Interviewer: The target is an RNA-binding protein from an unclassified Bdellovibrio: MSEVKPHIVRRTKTIDEVPKSFQGNLPKEQVVEDLKNRIEGLLKMIVEDSNDVGISVVQGERTTVFAVSCQRHNIARILGRKGKTIDAIRTLVTSVTGRYGFRAVVEVPYFEEVKISE

The starting binder is: SVVLRFPIRTPADIDAAIRSVRATRRRGTRVSRVDVVIRGRSEAEARRRGLDVNRRLVRGLRRRLGIRVTSARLAVLAADPDTSYALLMLTNQ

Folding the sequences together gives this model.
């Protein structure tokens, strides 16, 4: 039977051992995890119920996606006035990922309910 | 609770996602939410595909694993199709 390992999004492991200098030598996976945790922490401070907000990382062939997961009523808070809050986050992500040589985007998907039927 | 992420590039990915949930689940595991994000060149085509993916995930979890899904959601985005995915929120008890 094929073993497709689930990617556990909620749990974060703290890593204190980085043997390389910070001059762009960190592994991509560590940079991605660090960004995910920092973005998630900021967003949780912005919304009223921090348990409704999370970040999921999706690896595409050429693009890493930081997907925001939240309830609909928190979307406006995450976007900020005129989208300025999420645009600031996107700018920081682009700056960091560009330094480490990979492409990333930040998404705030607008979810619609789907009827569940047997 | 645990959030599992699965790529959804081909129909085989749906089956793989269900097998992965089988491997991860514990007694009393439920799926409180299935979020599907589908990307495509045509919004109408992507929406139709996304509804189908949602239905296959919900049915597969129910019929093959006996796991009830409480909520299913869909987001359709125009962009790079290789980053379509599903998030399954697993809860125990």
């Amino acid at each position: 039977m094929s073993e497709v390992k689930p990617h556990i999004v909620r749990r974060t492991k703290t890593i204190d051992e980085v043997p390389k200098s910070f001059q762009g030598n960190l592994p991509k996976e560590q940079v991605v995890e660090d960004l995910k945790n920092r973005i998630e922490g900021l967003l949780k401070m912005i919304v009223e119920d921090s348990n409704d907000v999370g970040i999921s990382v999706v690896q595409g062939e050429r693009t890493t996606v930081f997907a925001v997961s939240c309830q609909r009523h928190n979307i406006a808070r995450i976007l900020g006035r005129k989208g300025k809050t999420i645009d600031a986050i996107r700018t920081l992500v682009t700056s960091v990922t560009g330094r480490y040589g990979f492409r990333a985007v930040v998404e705030v998907p607008y979810f619609e309910e789907v009827k569940i039927s047997e | 609770s645990v959030v599992l992420r699965f790529p959804i590039r081909t129909p085989a990915d749906i089956d793989a996602a269900i097998r992965s949930v089988r491997a991860t689940r514990r007694r009393g595991t439920r799926v409180s939410r299935v979020d599907v994000v589908i990307r495509g060149r045509s919004e109408a085509e992507a929406r139709r595909r996304g509804l189908d993916v949602n239905r296959r995930l919900v049915r597969g979890l129910r019929r093959r694993l006996g796991i009830r899904v409480t909520s299913a959601r869909l987001a359709v985005l125009a962009a790079d199709p290789d980053t379509s995915y599903a998030l399954l929120m697993l809860t125990n008890q």

Designer: All structures and outcomes here are computed predictions, not measurements.

Interviewer: I only have budget for changes that improve binding. Does Ser71Leu/Ala79Asn qualify?

Designer: It qualifies: predicted binding rises sharply, making this the parent. On the binder's third strand, Leu71 rests against target Glu113 where serine made a hydrogen bond, and Asn79 just reaches target Val65 and Glu107. The pose also shifts, so neither change can take sole credit.

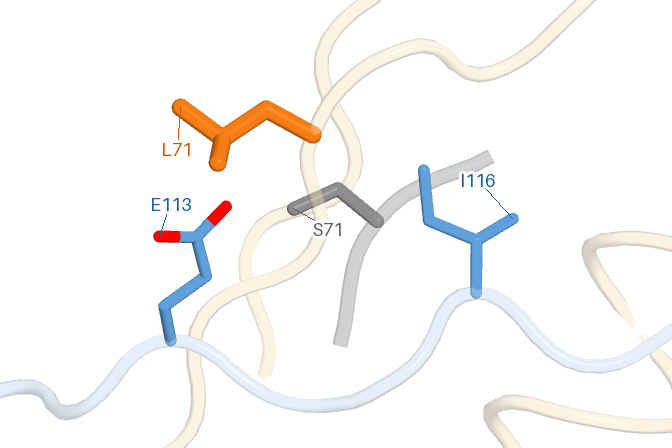
Ser71Leu near target Glu113 and Ile116, with the old side chain gray, the new one orange and target residues blue. Throughout, dashed lines are the polar contacts of just the one model drawn; the text follows the consensus of the predictions, so the two can differ.

Interviewer: Would you expect Leu51Tyr/Met89Leu to loosen the hold?

Designer: Yes, the predicted hold loosens greatly. Tyr51, on the binder's second helix, still meets target Val114, but Leu89, on its fourth strand, loses methionine's contacts with target Ser69, Cys70 and Phe111. The branched side chain may lack the reach.

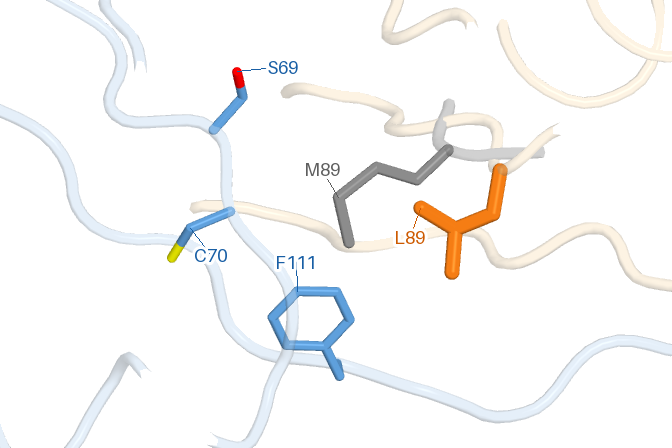
Met89Leu with target Ser69, Cys70 and Phe111.

Interviewer: Would Ala78Gln help or hurt?

Designer: Help, in the prediction, and it becomes the parent. Neither residue at this third-strand position keeps contact with the target, so the effect is probably indirect: nearby binder Asp80 gains hydrogen bonds to the backbone of target Arg62 and Thr63.

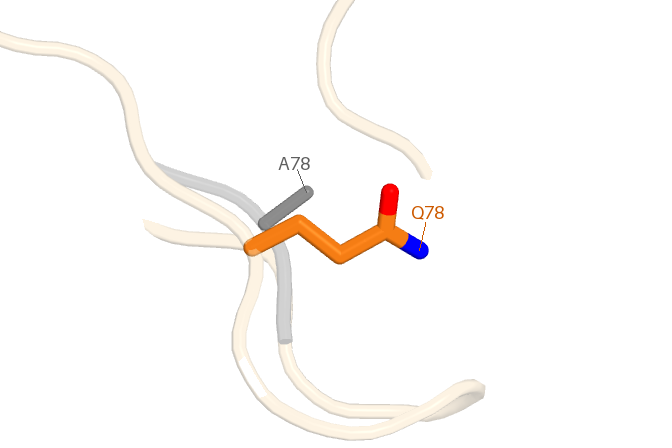
Ala78Gln, with no target residue close enough to draw.

Interviewer: Judge Arg33Lys/Leu71Met: does binding drop?

Designer: Yes, predicted binding drops. Lys33, on the binder's second strand, keeps the salt bridge to target Asp52 and adds hydrogen bonds to Ser69, while Met71 only grazes target Glu113. Those contacts don't clearly explain the decline.

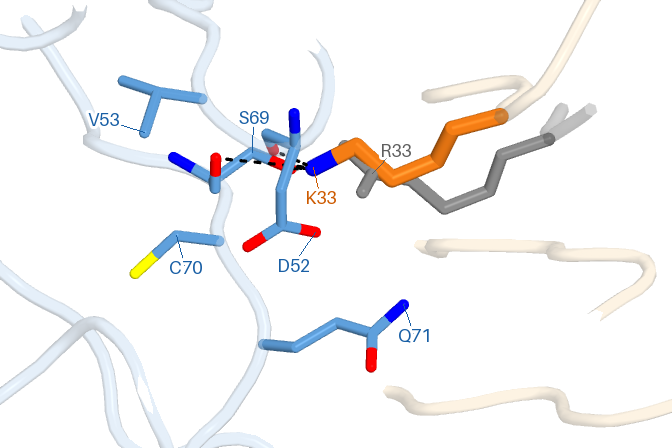
Arg33Lys with target Asp52, Ser69 and their neighbours.

Interviewer: Does Arg59Gly/Thr83Leu earn a place in my budget?

Designer: No, predicted binding falls steeply. Gly59 gives up arginine's contact with target Glu118, and glycine may destabilize the binder's second helix. Leu83, on the fourth strand, adds target Val58 to its Gly60 contact, yet the parent stays.

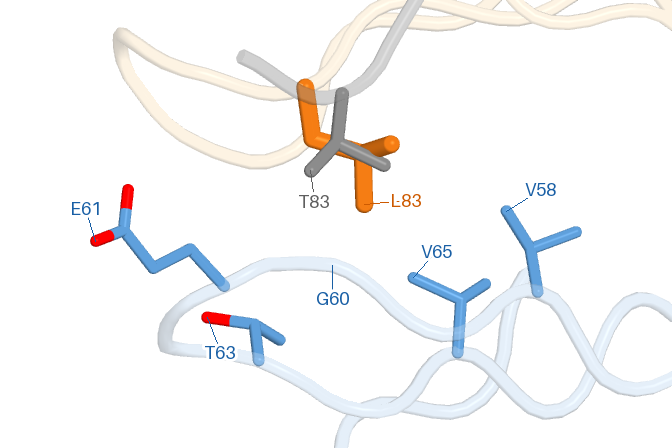
Thr83Leu with target Val58, Gly60 and Val65.

Interviewer: Would Arg73Gln loosen the grip?

Designer: Yes, considerably, by prediction. This third-strand arginine lies against target Phe111 and Glu112, uncomfortably near the target's positive Arg72. Glutamine removes that repulsion but keeps only Phe111, and the binder's helix loses contacts with target Val114 and Lys115. In this parent, those losses apparently outweigh the relief.

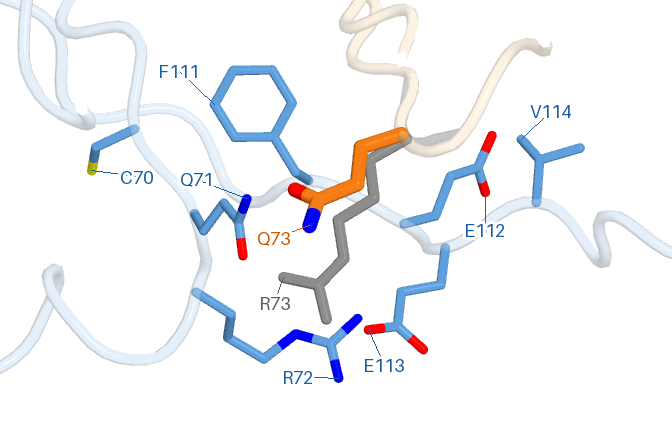
Arg73Gln with target Arg72, Phe111 and Glu112.

Interviewer: Does Arg5Ser/Asp82Leu help or hurt?

Designer: It hurts badly in the prediction, leaving no reliable binding arrangement. In the parent, first-strand Arg5 hydrogen-bonds to the backbone of target Val53, and loop residue Asp82 to that of target Glu61, despite their matching charges. Serine is probably too short, and leucine's side chain cannot hydrogen-bond.

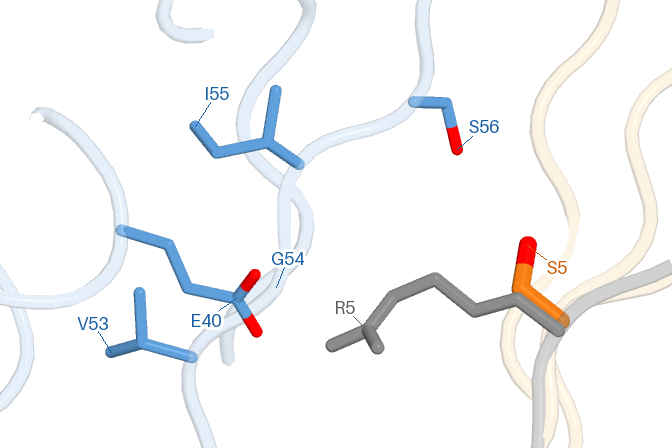
Arg5Ser laid onto the parent's pose, near target Val53 and Gly54.

Interviewer: What is your verdict on Ala72Glu/Asp80Ile: does binding drop?

Designer: Yes, the computed drop is large, and the pose moves. Binder Ala72 pairs backbone to backbone with target Val114; glutamate bonds to target Gln71 instead. Ile80 loses aspartate's hydrogen bonds to the target's Glu61–Thr63 loop. Both ends of the third strand seem to lose their anchors.

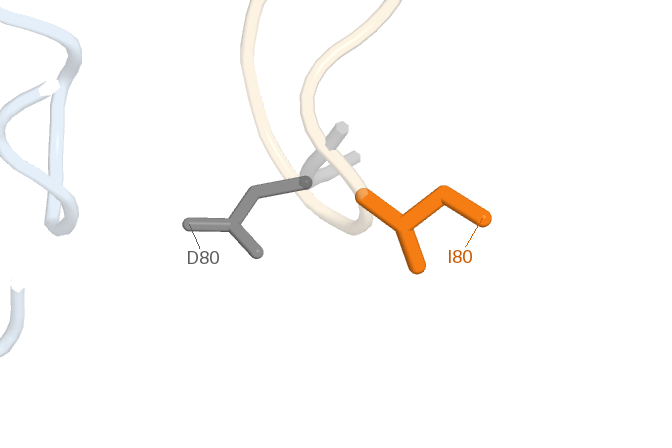
Asp80Ile, with the old binder laid onto the new pose and no target residue near enough to draw.

Interviewer: Is Arg39Val/Arg55Tyr worth funding?

Designer: No, predicted binding is much weaker. On the binder's second strand, Arg39 lies along target Val58 and hydrogen-bonds to the Gln59 backbone, whereas valine merely brushes Val58. On the helix, Tyr55 loses arginine's contact with target Glu118. Long, polar side chains may suit both places.

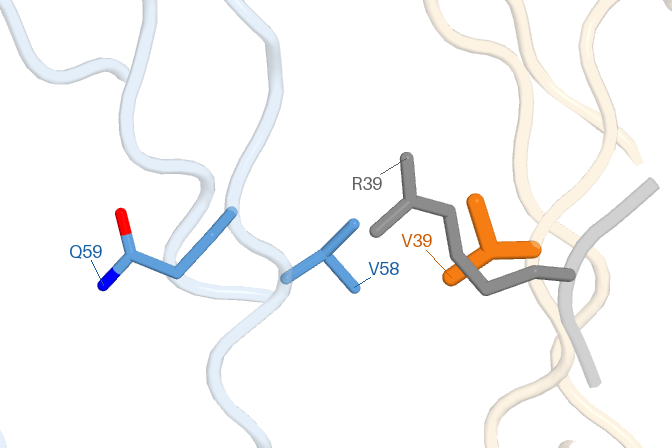
Arg39Val with target Val58 and Gln59.

Interviewer: Do you expect Arg33His/Ala72Met to loosen the hold?

Designer: Yes, so much that no dependable complex is predicted. Histidine, shorter and mostly neutral, is unlikely to replace binder Arg33's salt bridge to target Asp52. Methionine may crowd the spot where binder Ala72 pairs with target Val114.

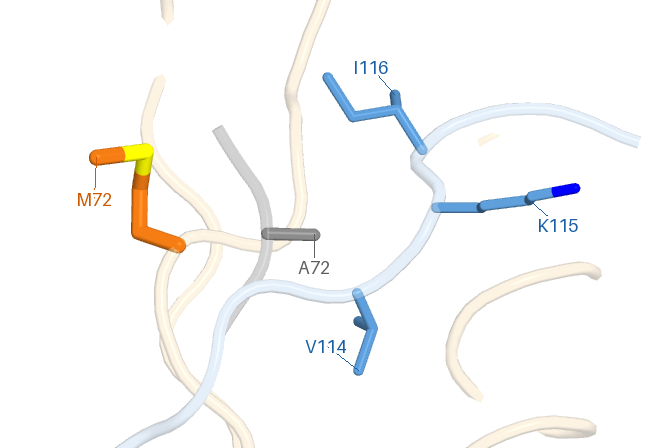
Ala72Met laid onto the parent's pose, beside target Val114, Lys115 and Ile116.

Interviewer: Would Leu71Lys/Asp80Glu help or hurt?

Designer: Hurt, and by a wide predicted margin. Lys71 touches target Glu113 without forming a salt bridge. Glu80 gains one with target Arg103 and still bonds to Thr63, but loses aspartate's bonds to the loop backbone. The pose shifts, perhaps because the longer acid fits that loop poorly.

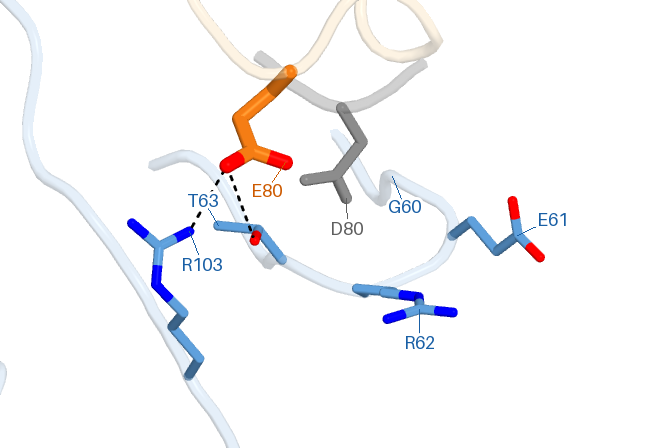
Asp80Glu with target Glu61, Arg62, Thr63 and Arg103.

Interviewer: Judge Leu71Ser/Arg73Gln: does binding drop?

Designer: No, predicted binding climbs, and this becomes the parent. Ser71 restores the hydrogen bond to target Glu113. Gln73 escapes target Arg72's charge, hydrogen-bonds to target Gln71 and lies against Phe111 and Glu113. The same glutamine fared much worse alongside Leu71, so the smaller serine may let it settle, though serine's own contribution isn't isolated.

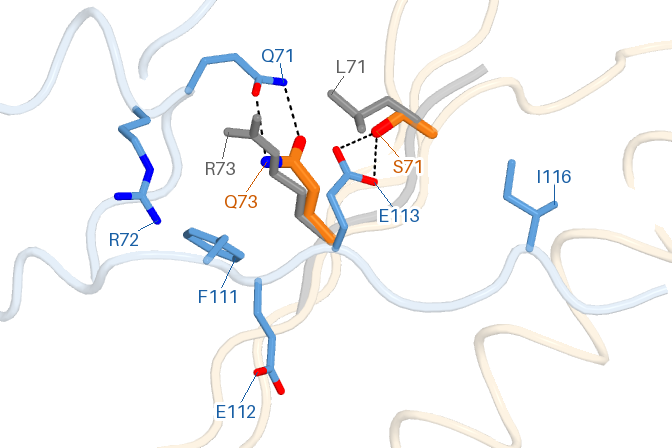
Leu71Ser/Arg73Gln with target Gln71, Arg72, Phe111 and Glu113.

Interviewer: Does Arg39Tyr/Leu74Val qualify for my budget?

Designer: It doesn't: predicted binding falls far, with no trustworthy placement. Binder Arg39's bond to target Gln59 is again at stake. Third-strand Leu74 pairs with the backbone of target Glu112 and leans on Val114, which shorter valine might not reach. Either change could be responsible.

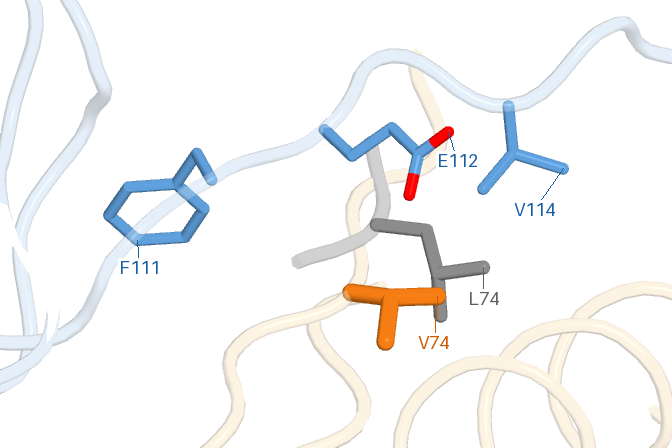
Leu74Val laid onto the parent's pose, near target Phe111, Glu112 and Val114.

Interviewer: Would Arg55Lys/Thr91Ser loosen the hold?

Designer: No, the predicted hold is about the same, and the parent stays. Lys55 meets target Ser117 as arginine did, and fourth-strand Ser91 skims target Gln71 as threonine did. These peripheral positions seem to tolerate similar chemistry.

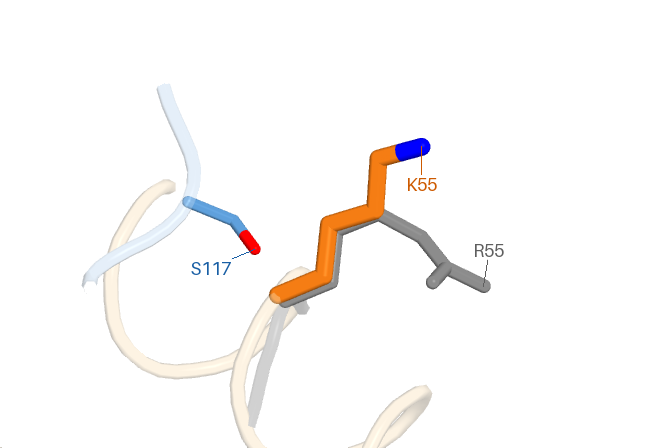
Arg55Lys beside target Ser117.

Interviewer: Is Val69Ile/Leu74His a help or a hindrance?

Designer: A major hindrance, as modelled. In a binder loop, Ile69 retains little of valine's contact with target Ile116. His74 keeps the backbone pairing and touches target Val114, but binder Leu51 loses its contact there. A polar ring may disturb this hydrophobic cluster.

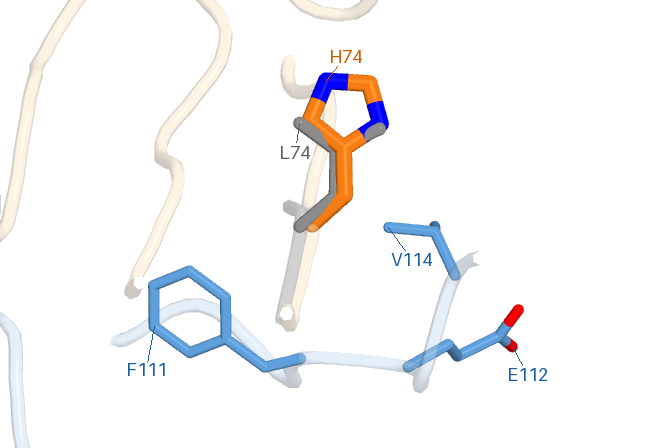
Leu74His with target Phe111, Glu112 and Val114.

Interviewer: Assess Arg33Gln/Ala75Gly: does binding fall?

Designer: Yes, predicted binding falls a long way. Neutral Gln33 bonds to target Gln71 and forfeits the Asp52 salt bridge. On the third strand, Gly75 lacks the methyl group that nestled against target Pro109 and Phe111. Both losses plausibly matter.

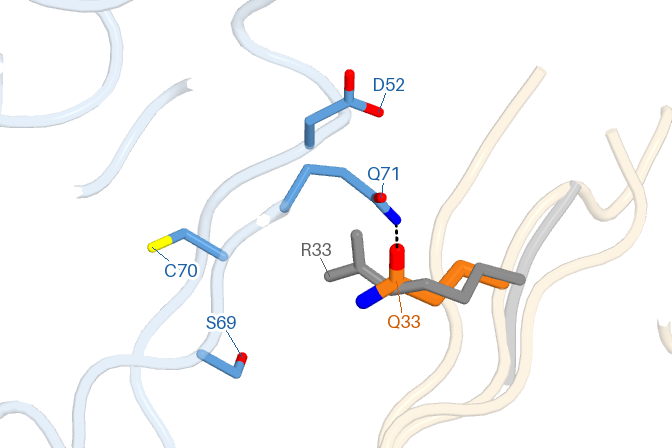
Arg33Gln with target Asp52, Ser69, Cys70 and Gln71.

Interviewer: Should I spend on Asn54Ser/Leu87Glu?

Designer: No, predicted binding is far poorer, with no convincing docked structure. On the binder's helix, Asn54 hydrogen-bonds to the backbone of target Lys115, perhaps beyond serine's reach. Fourth-strand Leu87 sits against target Ala67 and Phe111, a nonpolar patch likely to resist glutamate's charge.

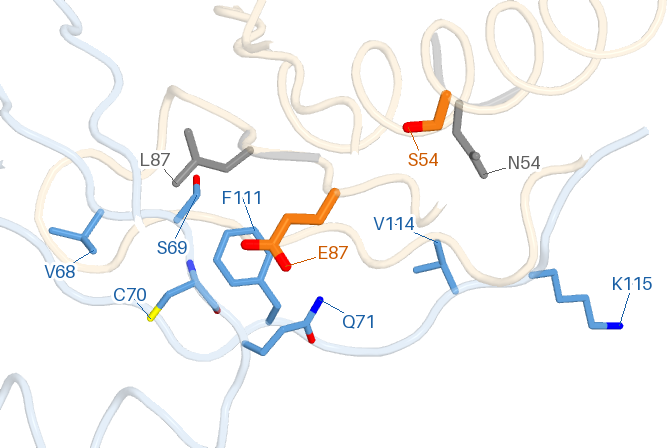
Asn54Ser/Leu87Glu laid onto the parent's pose, near target Phe111, Val114 and Lys115.

Interviewer: Which design comes out best?

Designer: The one carrying Arg73Gln/Ala78Gln/Ala79Asn, with position 71 back to serine. Its interface is confidently modelled, and it is predicted to bind far better than the start: SVVLRFPIRTPADIDAAIRSVRATRRRGTRVSRVDVVIRGRSEAEARRRGLDVNRRLVRGLRRRLGIRVTSAQLAVLQNDPDTSYALLMLTNQ

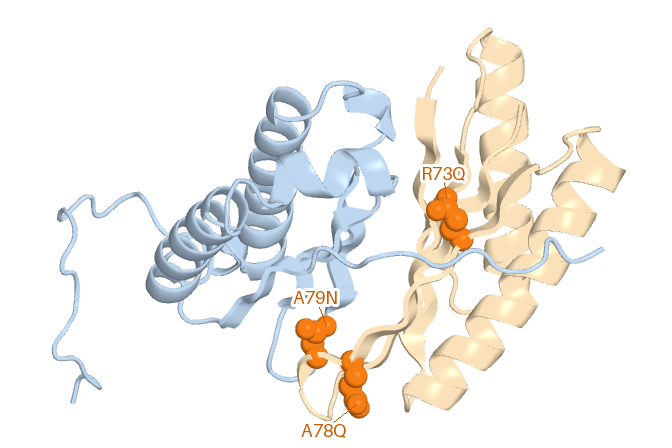
The final complex, with the target pale blue, the binder pale orange and side chains that differ from the start as orange spheres.

Interviewer: What does this target want from a binder?

Designer: The predictions favor a strand paired with the target's tail, through binder Ala72 and Leu74 against target Val114 and Glu112. They favor nonpolar side chains around it: binder Ala75, Leu87 and Met89 at target Phe111, Leu51 and Leu74 at target Val114, and Val58 and Val69 at target Ile116.

Polar contacts of the right length complete the interface: binder Arg33 to target Asp52, Arg39 to Gln59, Asn54 to Lys115, Asn79 to Glu107, and Asp80 and Asp82 to the Glu61–Thr63 loop. Binder Gln73 is favored together with Ser71, and Gln78 appears to help indirectly.

The predictions argue against bulk at binder position 72, polar residues in the hydrophobic contacts, and shortening the arginines at 5, 33 and 39. Most of those warnings come from paired changes, so the blame on any single residue remains an inference.